Scientist: The target is a DUF5675 family protein from Maridesulfovibrio: MKKLPPLDAFILRQPSTDQGTLGVLTIPEVNFKCFTIELPWLDNANGISCVPIGIYKLILRWSDHWKSYVYQFVRVPGRTAVQAHWGNVAGDKSKNFKSHSKGCVLLGSMVCQIWGQLAVGNSKNTFRKFLAATYGRDLLLEIREA

The starting antibody Fv, numbered sequentially along each chain, is: VH: QVQLQESGPGLVKPSETLSLTCTVSGFSEFDVDDHWVRQAPGKGLEWLGVIDKNGKTEYNTPFTSRLTISVDTSKNQFSLKLSSVTAADTAVYYCARLFMSAILHWGQGTLVTVSS VL: EIVLTQSPDFQSVTPKEKVTITCRASQSVRQYFHWYQQKPDQSPKLLIKHIEYLESGIPSRFSGSGSGTDFTLTINSLEAEDAATYYCQQSQSKPFTFGQGTKLEIK

Colleague: All structures and binding effects here are predictions from modelled interfaces, not measurements.

Scientist: What does heavy M100N do?

Colleague: It is predicted to destabilize the complex greatly. This CDR-H3 methionine lies against target D8, F10, L140, L141 and E142, while asparagine keeps only F10. A short polar side chain probably covers this partly hydrophobic surface poorly. The starting design remains our reference, the best so far.

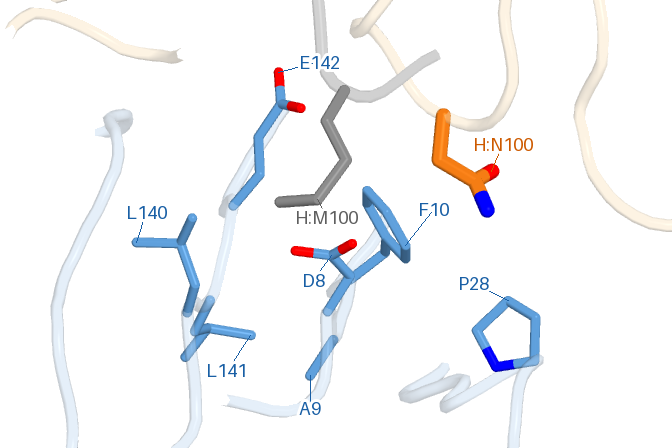
Heavy M100N near target D8, F10 and L140, with the old side chain gray, the new one orange and target residues blue. Only one of the repeated predictions is pictured each time, with dashes for its possible hydrogen bonds; the text counts only contacts that most of the models share.

Scientist: What about heavy F99M with light K49R?

Colleague: Predicted stability is essentially unchanged, so neither is kept. In CDR-H3, methionine retains phenylalanine's contact with target F10 but loses D8. In the light framework, arginine preserves lysine's salt bridge to target D8 and also reaches L140. Both mutations conserve the general chemistry, which may explain the tolerance.

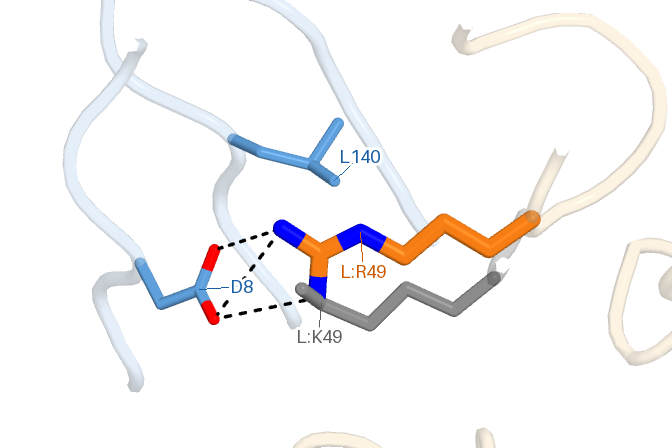
Light K49R with target D8 and L140.

Scientist: And heavy L98D, also in CDR-H3?

Colleague: This mutant is predicted to stabilize the complex and becomes the reference. Neither leucine nor aspartate touches the target consistently. Elsewhere, heavy D31 settles against target L12, but the contacts do not clearly explain the gain.

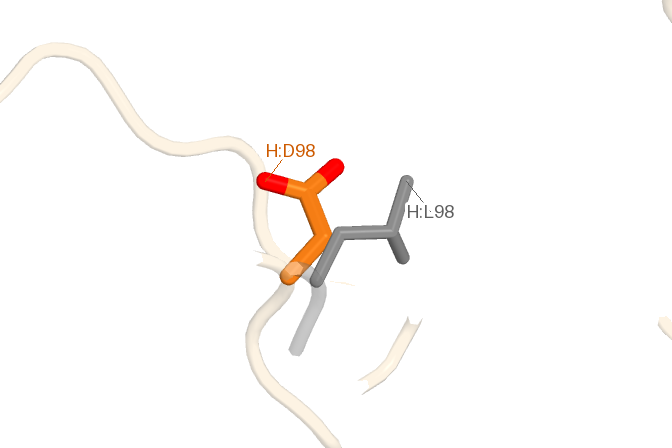
Heavy L98D, with no target residue near enough to show.

Scientist: How do light R30Q, Y32H and Y53F fare together?

Colleague: Strong destabilization is predicted, and they are dropped. In the reference's CDR-L1, light R30 hydrogen-bonds to the backbone of target I53, and light Y32 rests on target G54 and I55. Light Y53, in CDR-L2, meets target P6 and L140. The mutant cannot be placed reliably on the target, so its contacts are unknown, and no single mutation can be blamed.

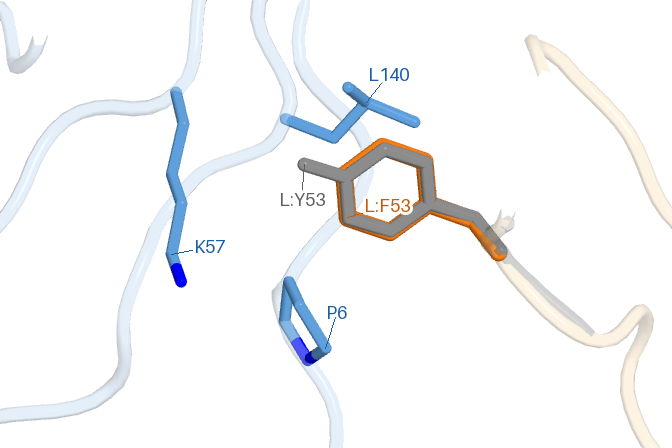
Light Y53F overlaid on the reference pose, with target P6, K57 and L140.

Scientist: What happens with light H50V?

Colleague: It is predicted to destabilize the complex, so histidine stays. At this CDR-L2 position, valine keeps the contact with target I55 and adds L140, while light Q31 loses its hold on target I55. That loss may contribute; an added hydrophobic contact does not guarantee a gain.

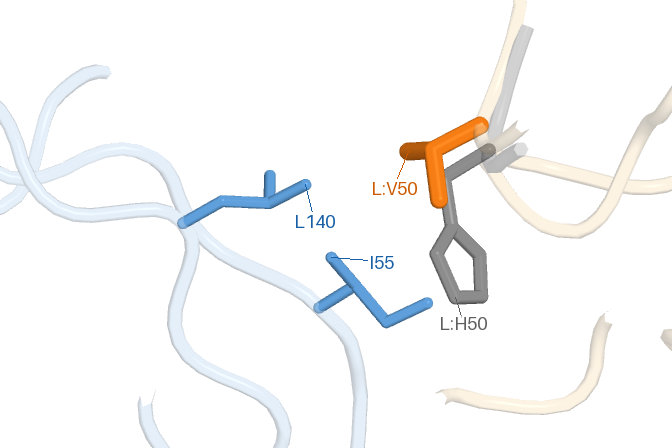
Light H50V with target I55 and L140.

Scientist: Suppose heavy E58N and F99Y are combined with light F96W?

Colleague: Together they are predicted to stabilize the complex, and all three enter the reference. Heavy Y99 keeps an aromatic ring against target D8 and F10, gives up P28, and adds a hydrogen bond to D8, plausibly through its hydroxyl. Heavy position 58 in CDR-H2 and light position 96 in CDR-L3 make no lasting target contact before or after. The new bond is an attractive explanation, but the credit belongs to the set.

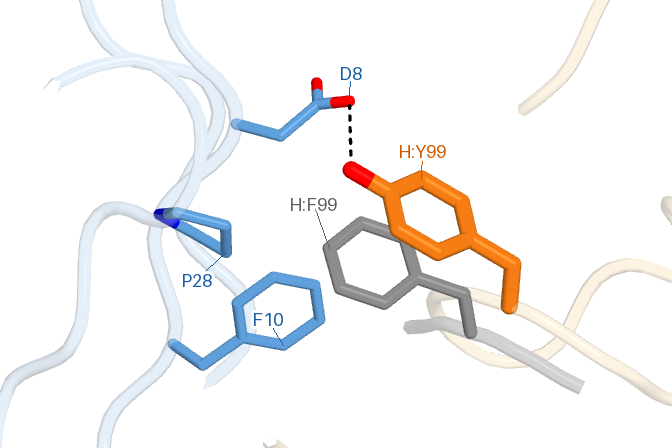
Heavy F99Y with target D8, F10 and P28.

Scientist: What is the effect of heavy S101G?

Colleague: The complex is predicted to be far less stable, so serine is retained. It hydrogen-bonds from CDR-H3 to target E142 and R144, and glycine loses both bonds. Removing the hydroxyl probably takes away a polar anchor and may also loosen the loop.

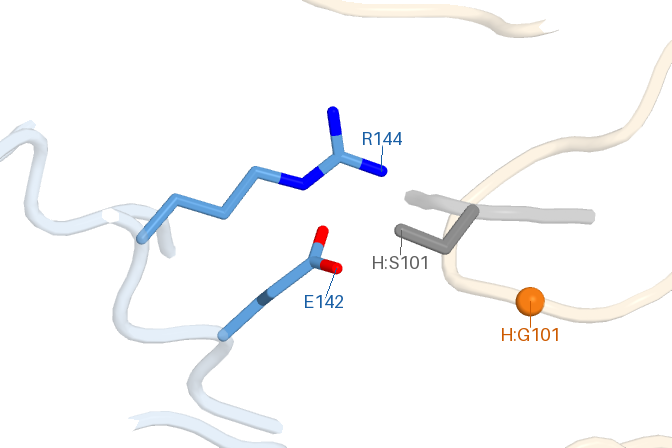
Heavy S101G with target E142 and R144.

Scientist: And next door, heavy M100Y?

Colleague: That is predicted to destabilize the complex severely, and the reference stands. Methionine fits against target D8, F10, L140 and E142, whereas the tyrosine mutant has no trustworthy bound arrangement. Taken with asparagine, this suggests the site prefers a flexible nonpolar chain to either a short amide or a bulky ring.

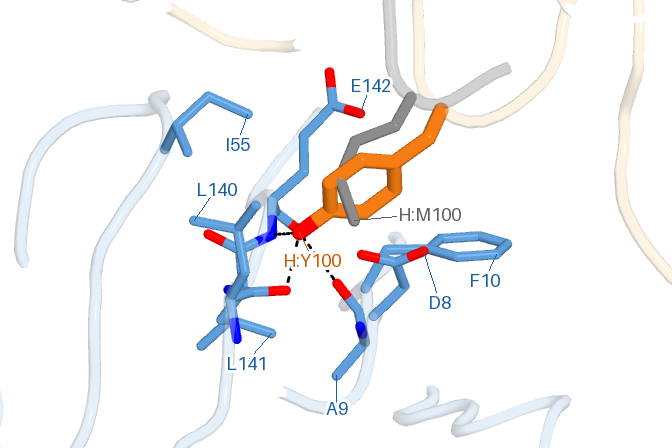
Heavy M100Y with target D8, F10, I55, L140 and E142.

Scientist: What comes of pairing heavy D33E with light H50V?

Colleague: The pair is predicted to stabilize the complex and is carried forward. Valine again adds target L140 to histidine's contact with I55. In CDR-H1, heavy D33 has no regular partner, and the longer glutamate only grazes target R144. Meanwhile, heavy D98 gains a salt bridge to that arginine, and heavy M100 reaches target I55. Since valine alone is unfavorable in an earlier reference, the benefit may come from glutamate or depend on the changed surroundings.

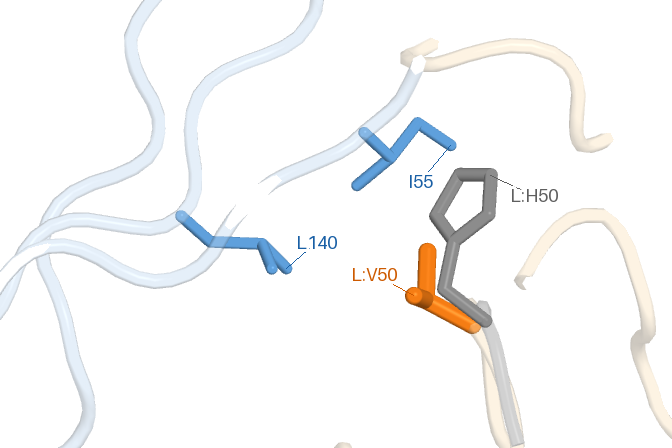
Light H50V beside target I55 and L140.

Scientist: How does light R30T compare?

Colleague: Destabilization is predicted, so arginine stays. Threonine loses the hydrogen bond to the target I53 backbone and finds no replacement. Light Y32 also slips off target G54, light V50 leaves target L140, and light E55 approaches the like-charged target D8. The short, neutral side chain may let the light chain sit differently.

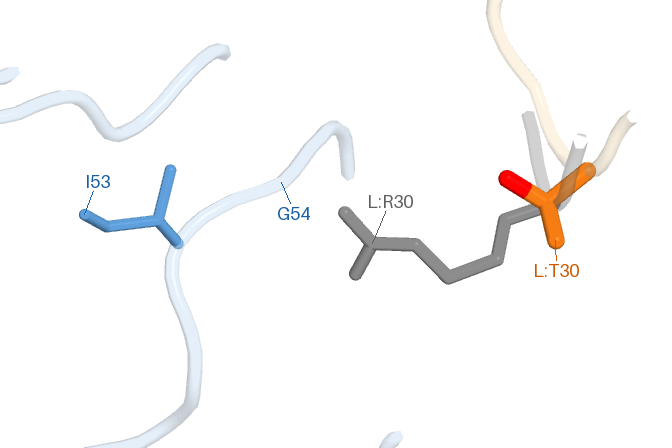
Light R30T with target I53 and G54.

Scientist: What about heavy D31T and D98G with light Y32D?

Colleague: This mutant is predicted to destabilize the complex sharply and is set aside. Both heavy aspartates form salt bridges with target R144, and heavy D31 also bonds to it through the backbone and touches target L12. Their replacements keep none of this, and heavy S101 loses its hydrogen bonds too. Light D32 merely brushes target I55, where tyrosine covers G54 and I55. Stripping the partners from target R144 is probably costly, though the mutations' shares cannot be separated.

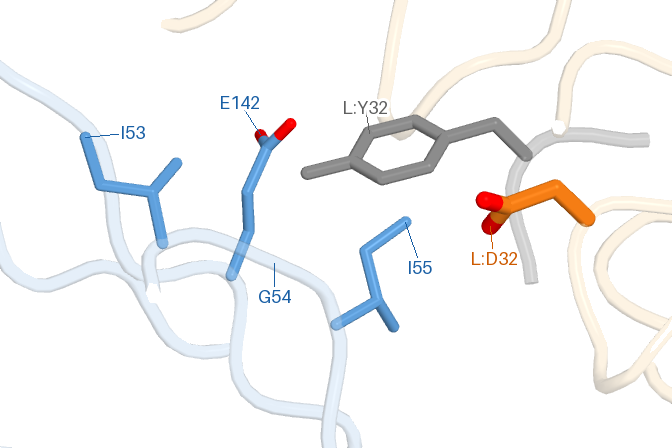
Light Y32D with target I53, G54, I55 and E142.

Scientist: What does heavy F30L do in CDR-H1?

Colleague: It is predicted to leave stability about the same, and phenylalanine remains. Leucine still lies against target F10 and P28 and adds T26, while heavy D31 loses its salt bridge to target R144. Hydrophobic bulk seems sufficient here, with or without a ring.

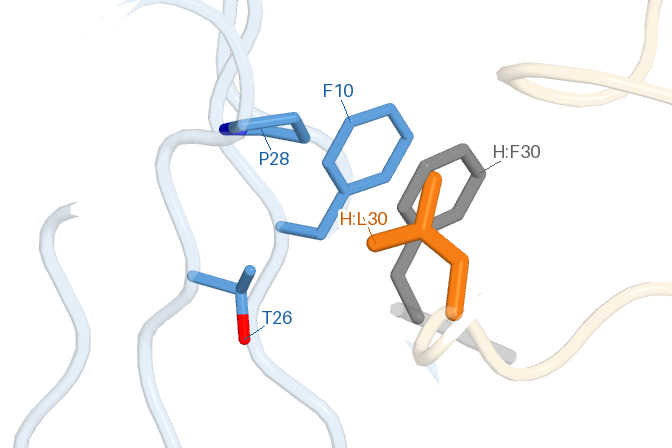
Heavy F30L with target F10, T26 and P28.

Scientist: And heavy D98Y?

Colleague: A large destabilization is predicted, so the reference holds. Tyrosine trades aspartate's salt bridge with target R144 for packing and a hydrogen bond with target E142. Heavy D31 and S101 lose their bonds to the arginine as well. Aspartate outperforms both leucine and tyrosine, suggesting that this position suits a small acidic residue.

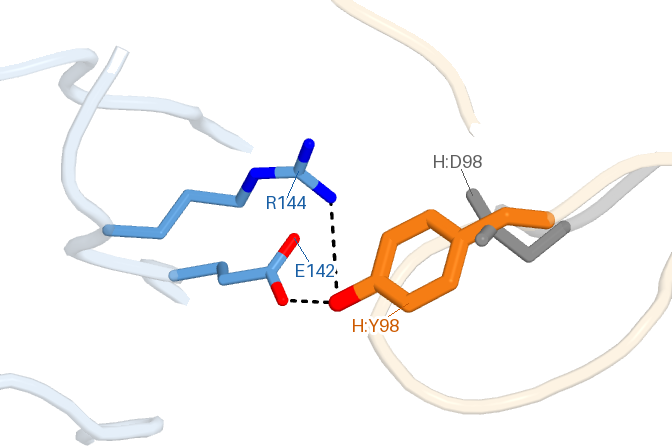
Heavy D98Y with target E142 and R144.

Scientist: How about heavy K53S with light R30K and V50H?

Colleague: They are predicted to destabilize the complex greatly and are not adopted. Heavy position 53, in CDR-H2, has no persistent target contact either way. Light K30 lacks arginine's bond to the target I53 backbone, and light H50 keeps target I55 but loses L140. Heavy M100 also leaves target I55, and light E55 nears target D8. Thinner packing and charge repulsion could both contribute.

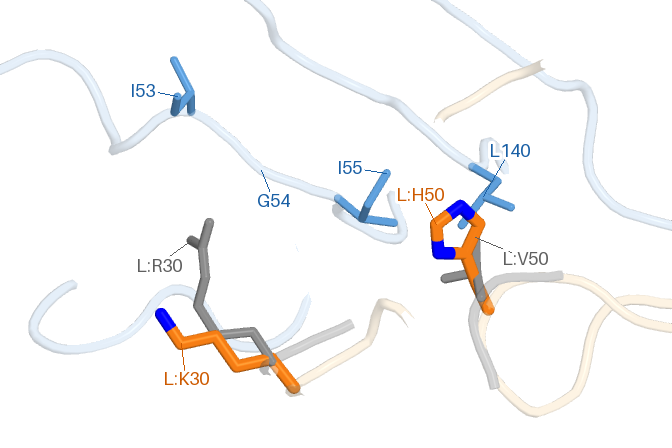
Light V50H and R30K with target I53, G54, I55 and L140.

Scientist: What does light R30K do alone?

Colleague: Its predicted effect on the complex is roughly neutral, so arginine is kept. Lysine loses the bond to target I53 just as threonine does, which suggests that length or positive charge matters more than that bond. The triple mutant's decline therefore probably involves its other mutations.

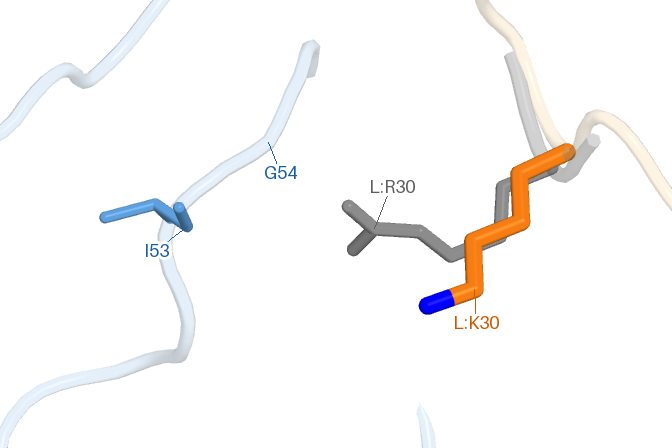
Light R30K with target I53 and G54.

Scientist: Which design is best overall?

Colleague: The current reference, carrying heavy D33E, E58N, L98D and F99Y with light H50V and F96W. Its interface is modelled with confidence, and the complex is predicted to be far more stable than at the start. Its sequence is: VH: QVQLQESGPGLVKPSETLSLTCTVSGFSEFDVEDHWVRQAPGKGLEWLGVIDKNGKTNYNTPFTSRLTISVDTSKNQFSLKLSSVTAADTAVYYCARDYMSAILHWGQGTLVTVSS VL: EIVLTQSPDFQSVTPKEKVTITCRASQSVRQYFHWYQQKPDQSPKLLIKVIEYLESGIPSRFSGSGSGTDFTLTINSLEAEDAATYYCQQSQSKPWTFGQGTKLEIK

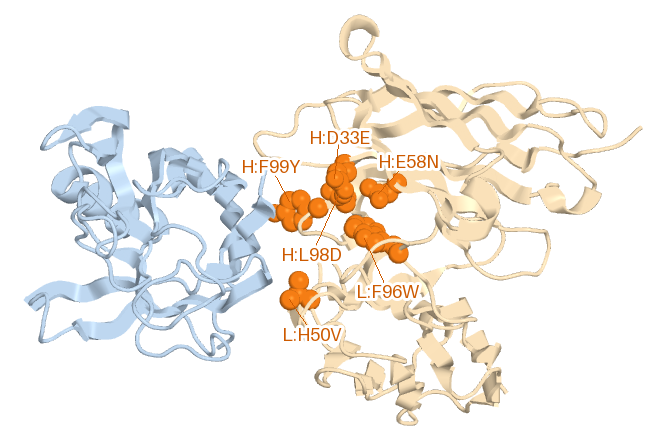
The whole final complex, with the target pale blue, the binder pale orange and side chains that differ from the start as orange spheres.

Scientist: So what does this target want from a binder?

Colleague: The predictions favor a CDR-H3 that matches the mixed chemistry of the target's strands. Flexible, nonpolar heavy M100 covers target F10, I55 and L140, while aromatic heavy Y99 meets target F10 and bonds to D8. Acidic heavy D31 and D98 pair with target R144, and the small hydroxyl-bearing heavy S101 links target E142 and R144.

Around that center, they favor a hydrophobic residue at heavy 30, a positive one at light 49 facing target D8, and a long basic one at light 30. Light Y32, V50 and Y53 pack around target I55 and L140, although the tyrosines are never changed individually and valine is favored only in combination. The predictions argue against asparagine or tyrosine at heavy 100, glycine at heavy 101, threonine at light 30, and mutations that dismantle the polar network around target R144.